A helix-borne phenylalanine, ringed by side chains from all three binding loops of a nanobody, marks this site. The target is a polymerase nucleotidyl transferase domain-containing protein from a Candidatus Lokiarchaeota archaeon, and the sequence may cover only one domain. Every structure and binding outcome here is predicted, and nothing is measured.

Target: MKRRKALTTERKSDVIDYLKEFVEQIKIRLELECVILYGSRARGDYQPHSDIDLMVIGNFDKPFFDRADYIYEKYNWNWGMDVLCYTPEEFEVQFKKGVVSALDSIYEGICIYGESFFKKYRDKLKILKSRGLRKDPPVWILPKSMTLD

Starting nanobody: QVQLQESGGGLVQAGGSLRLSCAASGHTSSLKITGWFRQAPGKEREFVGAIPLENGITSYADSVKDRFTISRDNAKNTVYLEMNNLKPEDTAVYYCAAKTNLYGDYRSVSGYNYWGQGTQVTVSS

Backbone model:
Amino acid sequence: MKRRKALTTERKSDVIDYLKEFVEQIKIRLELECVILYGSRARGDYQPHSDIDLMVIGNFDKPFFDRADYIYEKYNWNWGMDVLCYTPEEFEVQFKKGVVSALDSIYEGICIYGESFFKKYRDKLKILKSRGLRKDPPVWILPKSMTLD
Amino acid sequence: QVQLQESGGGLVQAGGSLRLSCAASGHTSSLKITGWFRQAPGKEREFVGAIPLENGITSYADSVKDRFTISRDNAKNTVYLEMNNLKPEDTAVYYCAAKTNLYGDYRSVSGYNYWGQGTQVTVSS
């Protein structure tokens, strides 16, 4: 039986195992709070060549735009990566604003590192959803009577 | 497949203000970051500032920090460069540019996928 060689490299469990090891590598220099795989690779609706979407929350001391350089330097997987790097305070601001990537990372994401941070936001999202926040793909709908702060 | 068009350039006296616009059309959903660059006569094109379209967290070159402000109106697919307290050394052709990824060399010309034609800003003393 011919094996599709790409099957093992395309499986979600393989990339999750890689990302767990990757986190241990970048922790050498980065003080991490939480790392989340999200987007199509987390949902399972990806195209074969889709990038991964990674949310990295940590104690960054560089400006937003300069944070990813070290992460890309260490990244060594077959798929491209789009990464967002926030401090915990910045992530809170984006989450409260209802920014799609922030909400998606919590809603559909797979926590690679920092389960207590992730669970805290999962609990917050559950409350917001009980108050009428809902996802109408690709956007989130916030009822006018609700505030996120 | 993305077209960028700058507008709002012109002649202004030192100390004055101008607001430039960068209108994007075409496959704009692929765009992640808009940057502003400028090129004075005989000089290389230099970074002015950038804005990620989703989160709005701007970055600026040191020479324009506190005088220039980048903002966006995603509903209009437009990014603005508000320039205050203009100086003769701000005289240049101003370009907007757009990137389709979130990171990389956002201060370098080579990091941007799409470019506008440029708009002239002239600051008289």

Numbering runs sequentially along each chain, not by an antibody scheme. That phenylalanine is the target's Phe65, flanked by Phe64 and Asp66. The site also includes Tyr72 on a helix, Asp82, Leu84 and Tyr86 on a strand, and a stretch from Val99 to Ser101. Each variant is compared with the parent sequence, the best design so far. Substitutions always refer to the nanobody.

The first variant combines p.Thr34Val in CDR1 with p.Tyr103Arg in CDR3. Thr34 has no steady contact with the target, while Tyr103 rests against the target's Tyr72. Predicted affinity is higher, and both substitutions enter the parent sequence. Arg103 stays against Tyr72 and adds salt bridges to the target's Asp51 and Asp82, whereas Val34 remains out of contact. A positive charge plausibly suits this acidic patch, but Val34 could contribute from within the fold.

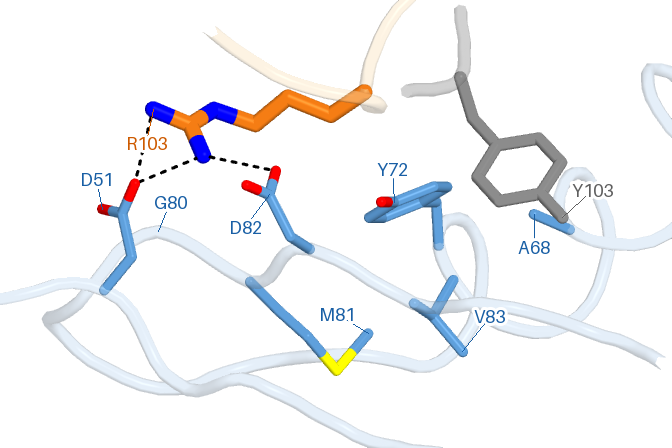
The p.Tyr103Arg site, with the old side chain gray, the new one orange, and target residues including Asp51, Tyr72 and Asp82 blue. Here and below, any dashes link polar atoms that lie close in one sampled model; a bond that most other predictions lack is treated as absent in the text.

Next comes p.Pro52Phe alone, in CDR2, where the parent's proline touches the target's Phe65. This variant is predicted to bind far more tightly and becomes the parent sequence. Phe52 reaches the target's Phe64 and Leu84 as well as Phe65. Elsewhere, the nanobody's Ile33 settles against Phe65 and its Arg103 against Met81. The gain belongs to this one substitution, probably because the phenyl ring covers a hydrophobic surface that proline is too short to span.

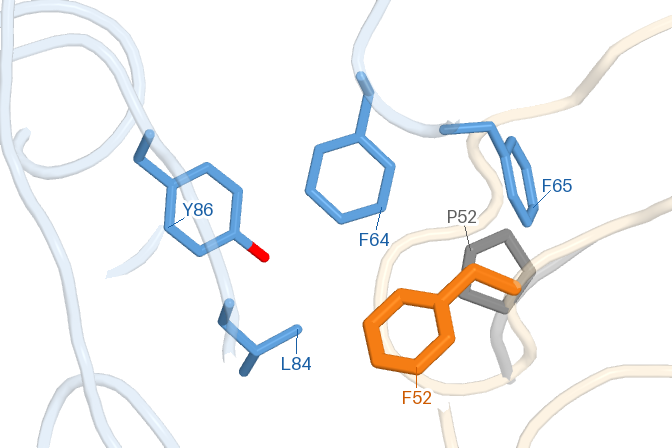
The p.Pro52Phe substitution beside target Phe64, Phe65, Leu84 and Tyr86.

The pair p.Thr58Ile and p.Arg103Leu alters a CDR2 threonine that only grazes the target's Phe65, and the arginine that pairs with Asp51 and Asp82 while lying against Tyr72, Gly80 and Met81. The result ranks far lower and is dropped. Ile58 is as marginal to the interface as threonine, and Leu103 keeps only Tyr72. The lost salt bridges are conspicuous but need not be the cause, since a poor fit of either new side chain could also be responsible.

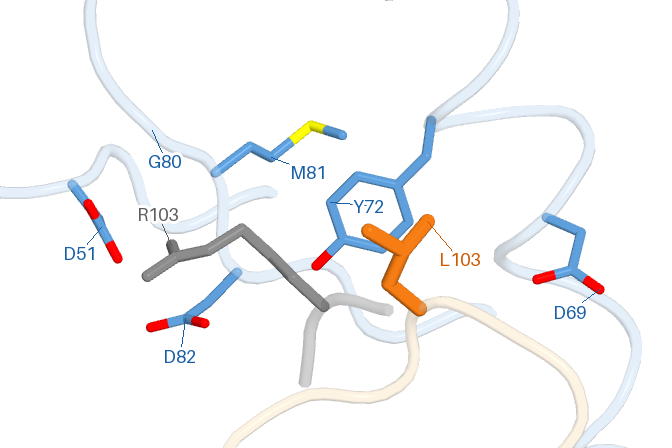
The p.Arg103Leu substitution with target Asp51, Tyr72, Met81 and Asp82.

Two aromatic residues change in p.Phe52Trp with p.Tyr106Phe. Phe52 lies on the target's Phe64, Phe65 and Leu84, and Tyr106 in CDR3 lies on Phe65 and hydrogen bonds to Asp66. This is a poorer predicted binder, so the parent stays. Trp52 touches the same residues as phenylalanine, but the Ile33 contact with Phe65 and the Arg103 contact with Met81 disappear. Phe106 keeps Phe65 and has no hydroxyl for Asp66. The larger indole may disturb the surrounding fit, although its effect is not isolated.

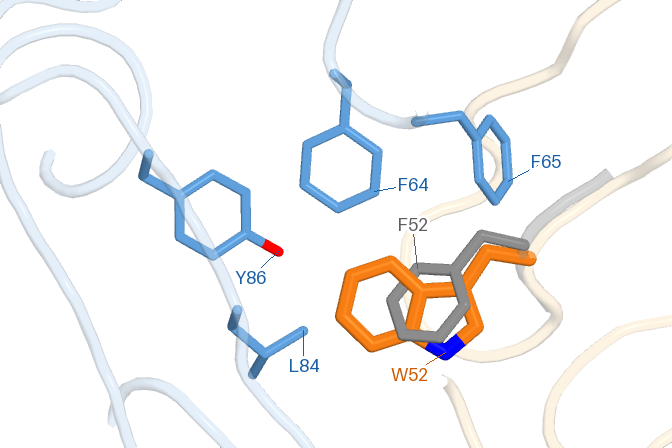
The p.Phe52Trp substitution among target Phe64, Phe65, Leu84 and Tyr86.

With p.Phe52Arg and p.Ser59Phe, the ring on the hydrophobic patch changes along with a CDR2 serine that touches the target's Phe65. By the model, this variant is much less likely to bind, and it is set aside. Arg52 retains Phe64 but gives up Phe65 and Leu84, while Phe59 touches Pro63 and Phe65. Arg103 also loses Met81. A charged group is probably a poor cover for this nonpolar surface, though crowding by Phe59 may add to the loss.

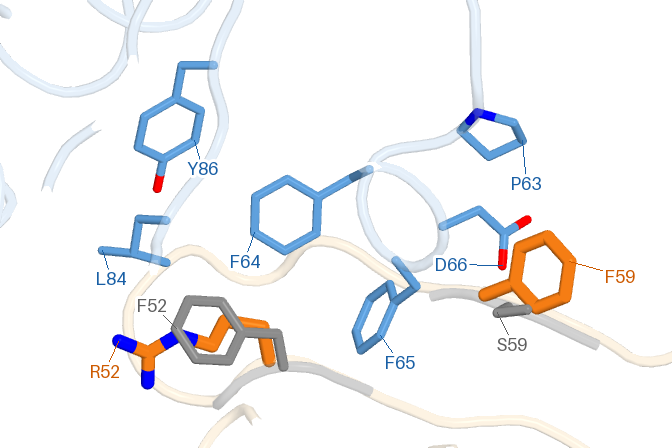
The p.Phe52Arg and p.Ser59Phe substitutions near target Pro63, Phe64, Phe65 and Leu84.

In CDR3, p.Arg103Gly and p.Tyr106Ile replace the arginine at the target's acidic patch and the tyrosine that meets Phe65 and Asp66. The ranking is essentially unchanged, and the parent is kept. Gly103 makes only a backbone hydrogen bond to Tyr72, and Ile106 touches Phe65 without bonding to Asp66. The salt bridges from position 103 thus appear dispensable in this combination, and their absence alone is unlikely to explain the leucine variant.

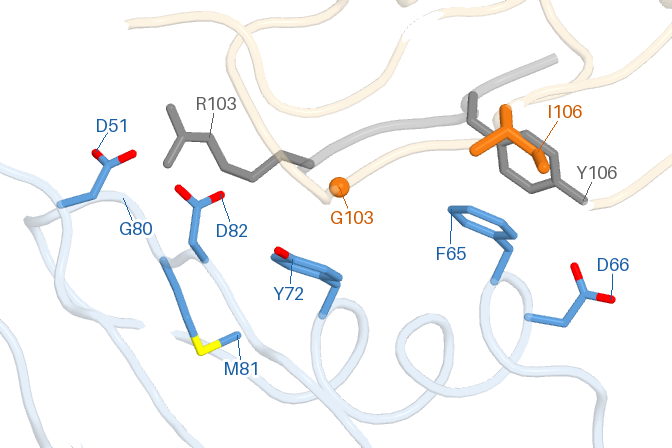
The p.Arg103Gly and p.Tyr106Ile substitutions with target Asp51, Phe65, Asp66, Tyr72 and Asp82.

The reversion p.Phe52Pro, at the ring spanning the target's Phe64, Phe65 and Leu84, comes with p.Lys99Arg, at a CDR3 lysine with no steady target contact. Predicted affinity is far lower, and neither is kept. Pro52 reaches only Phe65, and Arg99 finds no lasting partner. The nanobody's Leu102 also stops packing against Asp82, and Arg103 leaves Met81. This mirrors the gain from p.Pro52Phe, so the missing ring is the likely cause.

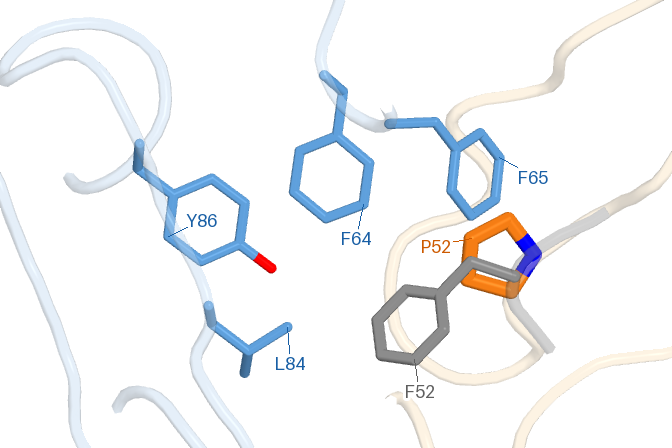
The p.Phe52Pro substitution facing target Phe64, Phe65, Leu84 and Tyr86.

Another variant joins p.Asn55Val to p.Arg103Pro. Asn55 in CDR2 hydrogen bonds to the target's Tyr86, and Arg103 bridges Asp51 and Asp82. It ranks about level with the parent, which stays. Val55 trades the hydrogen bond for packing on the target's Gln94 and Val99, while Pro103 just brushes Tyr72. The nanobody's Ala50 gains Phe65, and its Arg107 loses a salt bridge to Asp66. New packing may offset the polar losses, or those bonds may be worth little.

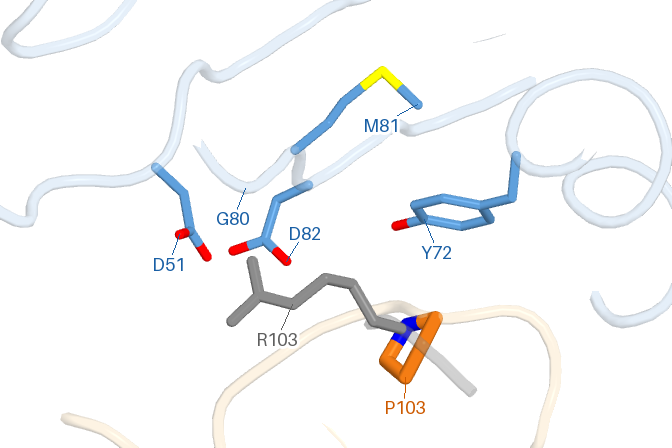
The p.Arg103Pro substitution near target Asp51, Tyr72, Met81 and Asp82.

In CDR1, p.Lys32Arg and p.Ile33Arg change a lysine salt-bridged to the target's Asp82 and an isoleucine resting on Phe65. The model finds binding about as likely as before, and the parent is retained. Arg32 holds no steady contact, while Arg33 still lies on Phe65, perhaps through its aliphatic stem. Ala50 gains Phe65 and Arg103 loses Met81. Again a salt bridge goes at no evident net cost.

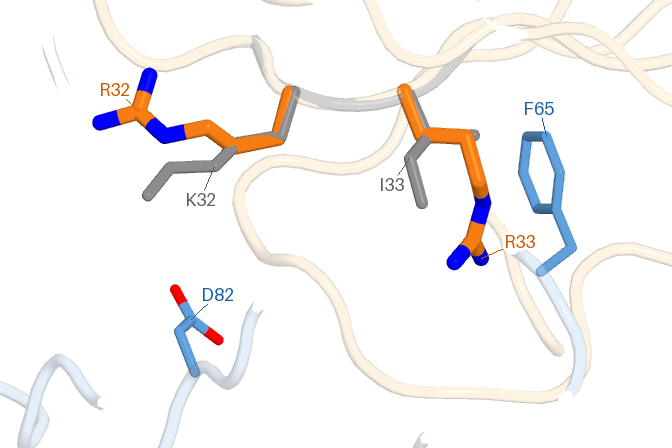
The p.Lys32Arg and p.Ile33Arg substitutions with target Phe65 and Asp82.

The variant p.Glu54Asn with p.Arg103Met changes the arginine at the acidic patch and a CDR2 glutamate. Glu54 lies against the target's Val99 and Ser101 and hydrogen bonds to both the backbone and side chain of Ser101. The variant ranks far lower and is discarded. The model cannot place it reliably, so no new contacts can be read. Shorter, neutral asparagine may fail to reproduce the hold on Ser101, but Met103 could share the blame.

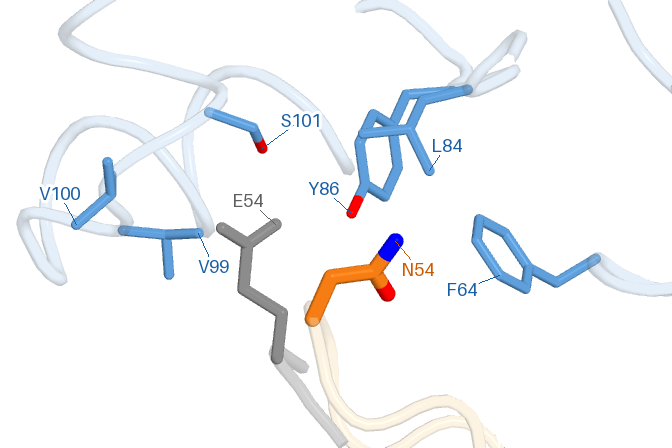
The p.Glu54Asn substitution, with the variant laid onto the parent's pose, near target Val99, Val100 and Ser101.

Next, p.Ile57Phe is paired with p.Gly111Ala. Ile57 in CDR2 touches the target's Phe64, and Gly111 in CDR3 has no steady contact. This is a better predicted binder, and both substitutions pass into the parent sequence. Phe57 keeps Phe64 and extends to the target's Glu90, while Ala111 stays off the interface. Ala50 gains Phe65 and Arg103 loses Met81. The ring may cover more of the hydrophobic patch's edge, and alanine may stiffen its loop, but the two effects cannot be separated.

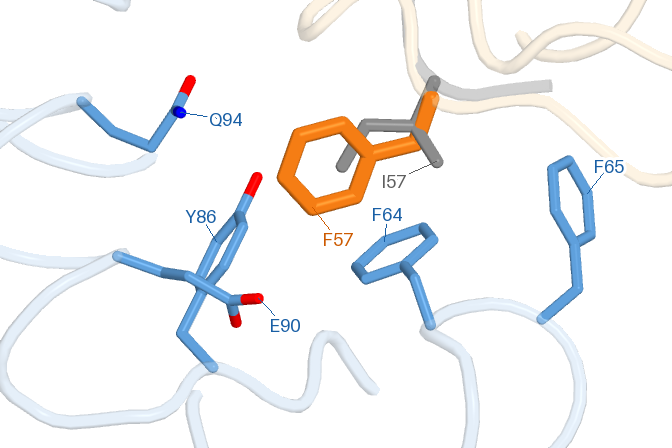
The p.Ile57Phe substitution with target Phe64, Tyr86, Glu90 and Gln94.

On this parent, p.Glu54Ser and p.Arg103Val replace the glutamate bonded to the target's Ser101 and the arginine contacting Asp51, Asp82 and Tyr72. By the model, binding is much less likely, and the variant is dropped. No dependable pose emerges. Serine can hydrogen bond, but it probably lacks the reach and charge of glutamate. Val103 may also contribute.

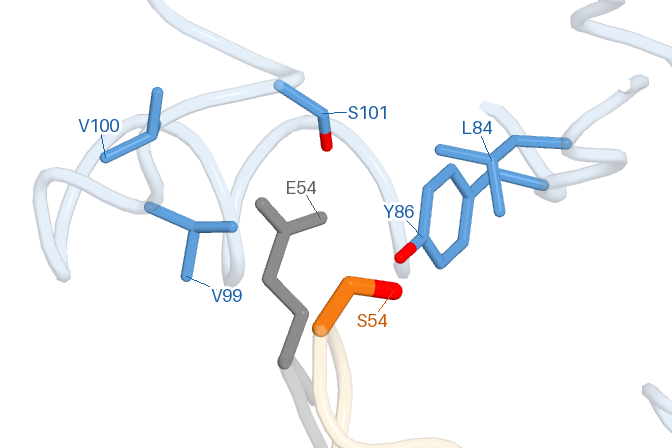
The p.Glu54Ser substitution, with the variant overlaid on the parent's pose, beside target Val99, Val100 and Ser101.

The combination p.Glu54Trp and p.Tyr106Trp puts indoles in place of the glutamate at the target's Ser101 and the tyrosine at Phe65 and Asp66. It is a far poorer predicted binder and is not kept. The placement is again too uncertain to yield contacts. Position 103 is untouched this time, leaving the loss of Glu54 as the common feature of the variants that cannot be placed. Its carboxylate probably anchors CDR2, although it never changes alone.

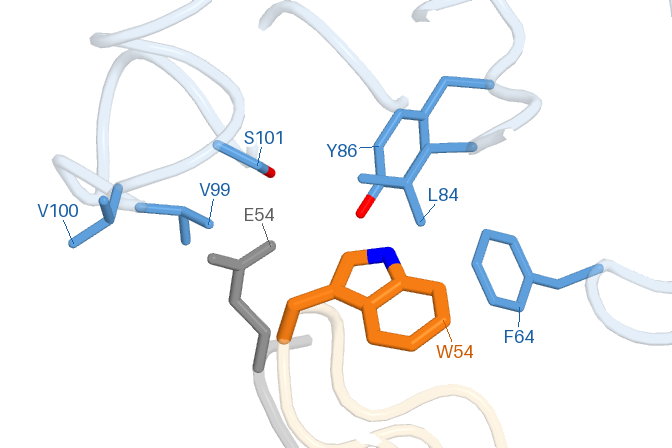
The p.Glu54Trp substitution, with the variant superposed on the parent's pose, near target Tyr86, Val99 and Ser101.

With p.Asn55Ile and p.Leu102His, the asparagine bonded to the target's Tyr86 changes together with a CDR3 leucine. Leu102 lies on the target's Asp82 and Leu84 and makes a backbone hydrogen bond to Asp82. The variant is predicted to bind much more weakly, so the parent stands. Ile55 touches Tyr86, Gln94 and Val99. His102 keeps the leucine's contacts and adds a side-chain hydrogen bond to Asp82, while Arg103 loses its salt bridge there. These contacts do not explain so large a drop. Since valine is tolerated at 55, a polar ring beside Leu84 is the likelier problem, but the bulkier Ile55 is not ruled out.

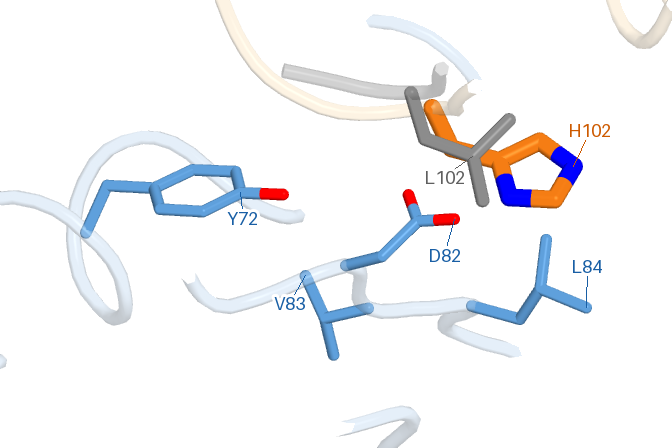
The p.Leu102His substitution with target Tyr72, Asp82, Val83 and Leu84.

The single substitution p.Tyr106Glu replaces the tyrosine that rests on the target's Phe65 and hydrogen bonds to Asp66. Predicted affinity hardly moves, and the parent is unchanged. Glu106 still touches Phe65, with its negative charge close to that of Asp66. The nanobody's Ala50 and Phe52 lose contact with Phe65, and Arg103 regains Met81. Such tolerance suggests that neither the ring nor the hydroxyl at 106 matters much, and it points to Trp52 as the likelier cause of the loss seen alongside Phe106.

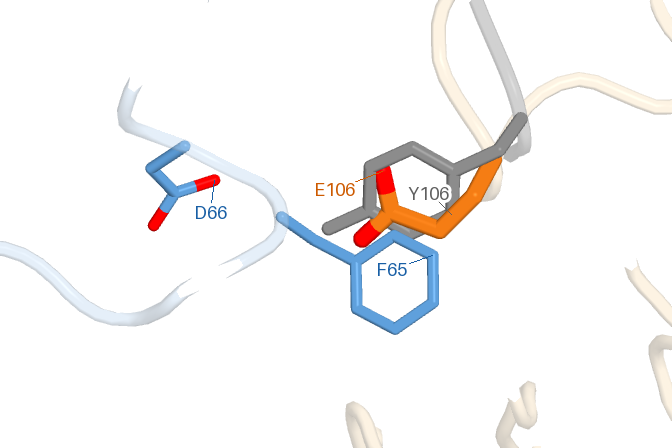
The p.Tyr106Glu substitution beside target Phe65 and Asp66.

The best design overall carries p.Thr34Val, p.Pro52Phe, p.Ile57Phe, p.Tyr103Arg and p.Gly111Ala. It ranks far higher than the starting nanobody, and its interface is predicted with confidence.

Final nanobody: QVQLQESGGGLVQAGGSLRLSCAASGHTSSLKIVGWFRQAPGKEREFVGAIFLENGFTSYADSVKDRFTISRDNAKNTVYLEMNNLKPEDTAVYYCAAKTNLRGDYRSVSAYNYWGQGTQVTVSS

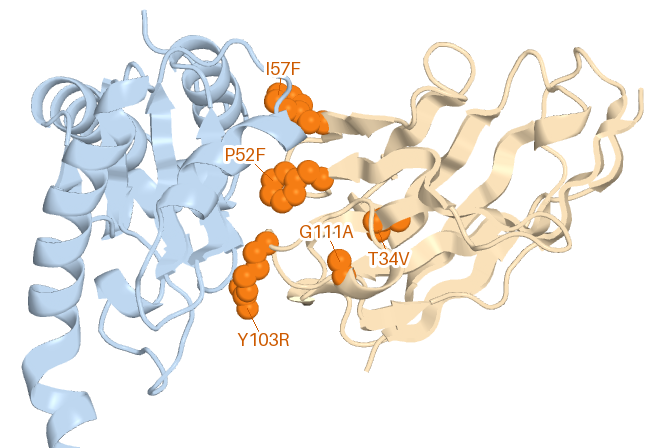
The whole final complex, with the target pale blue, the nanobody pale orange, and side chains that differ from the start as orange spheres.

For this target, the predictions favor an interface carried mainly by CDR2. The clearest preference is phenylalanine at nanobody position 52, covering the target's Phe64, Phe65 and Leu84. Variants with proline or arginine there rank far lower, and the one with tryptophan ranks lower too. The predictions also favor keeping glutamate at 54 to hold the target's Ser101, since every variant without it loses a reliable pose. Phenylalanine at 57, beside the target's Phe64, is favored in company with Ala111, and leucine at 102 is a safer choice than histidine against the target's Leu84.

Arginine at 103, introduced with Val34, suits the target's Asp51 and Asp82, yet variants with glycine or proline there hold their rank. Those with leucine, methionine or valine rank far lower, always alongside another substitution. Positions 32, 33 and 106 appear permissive, and 55 accepts valine in the pairing tried. The changes to avoid are those that uncover or crowd the hydrophobic patch, put charge on it, or remove the glutamate at the target's Ser101.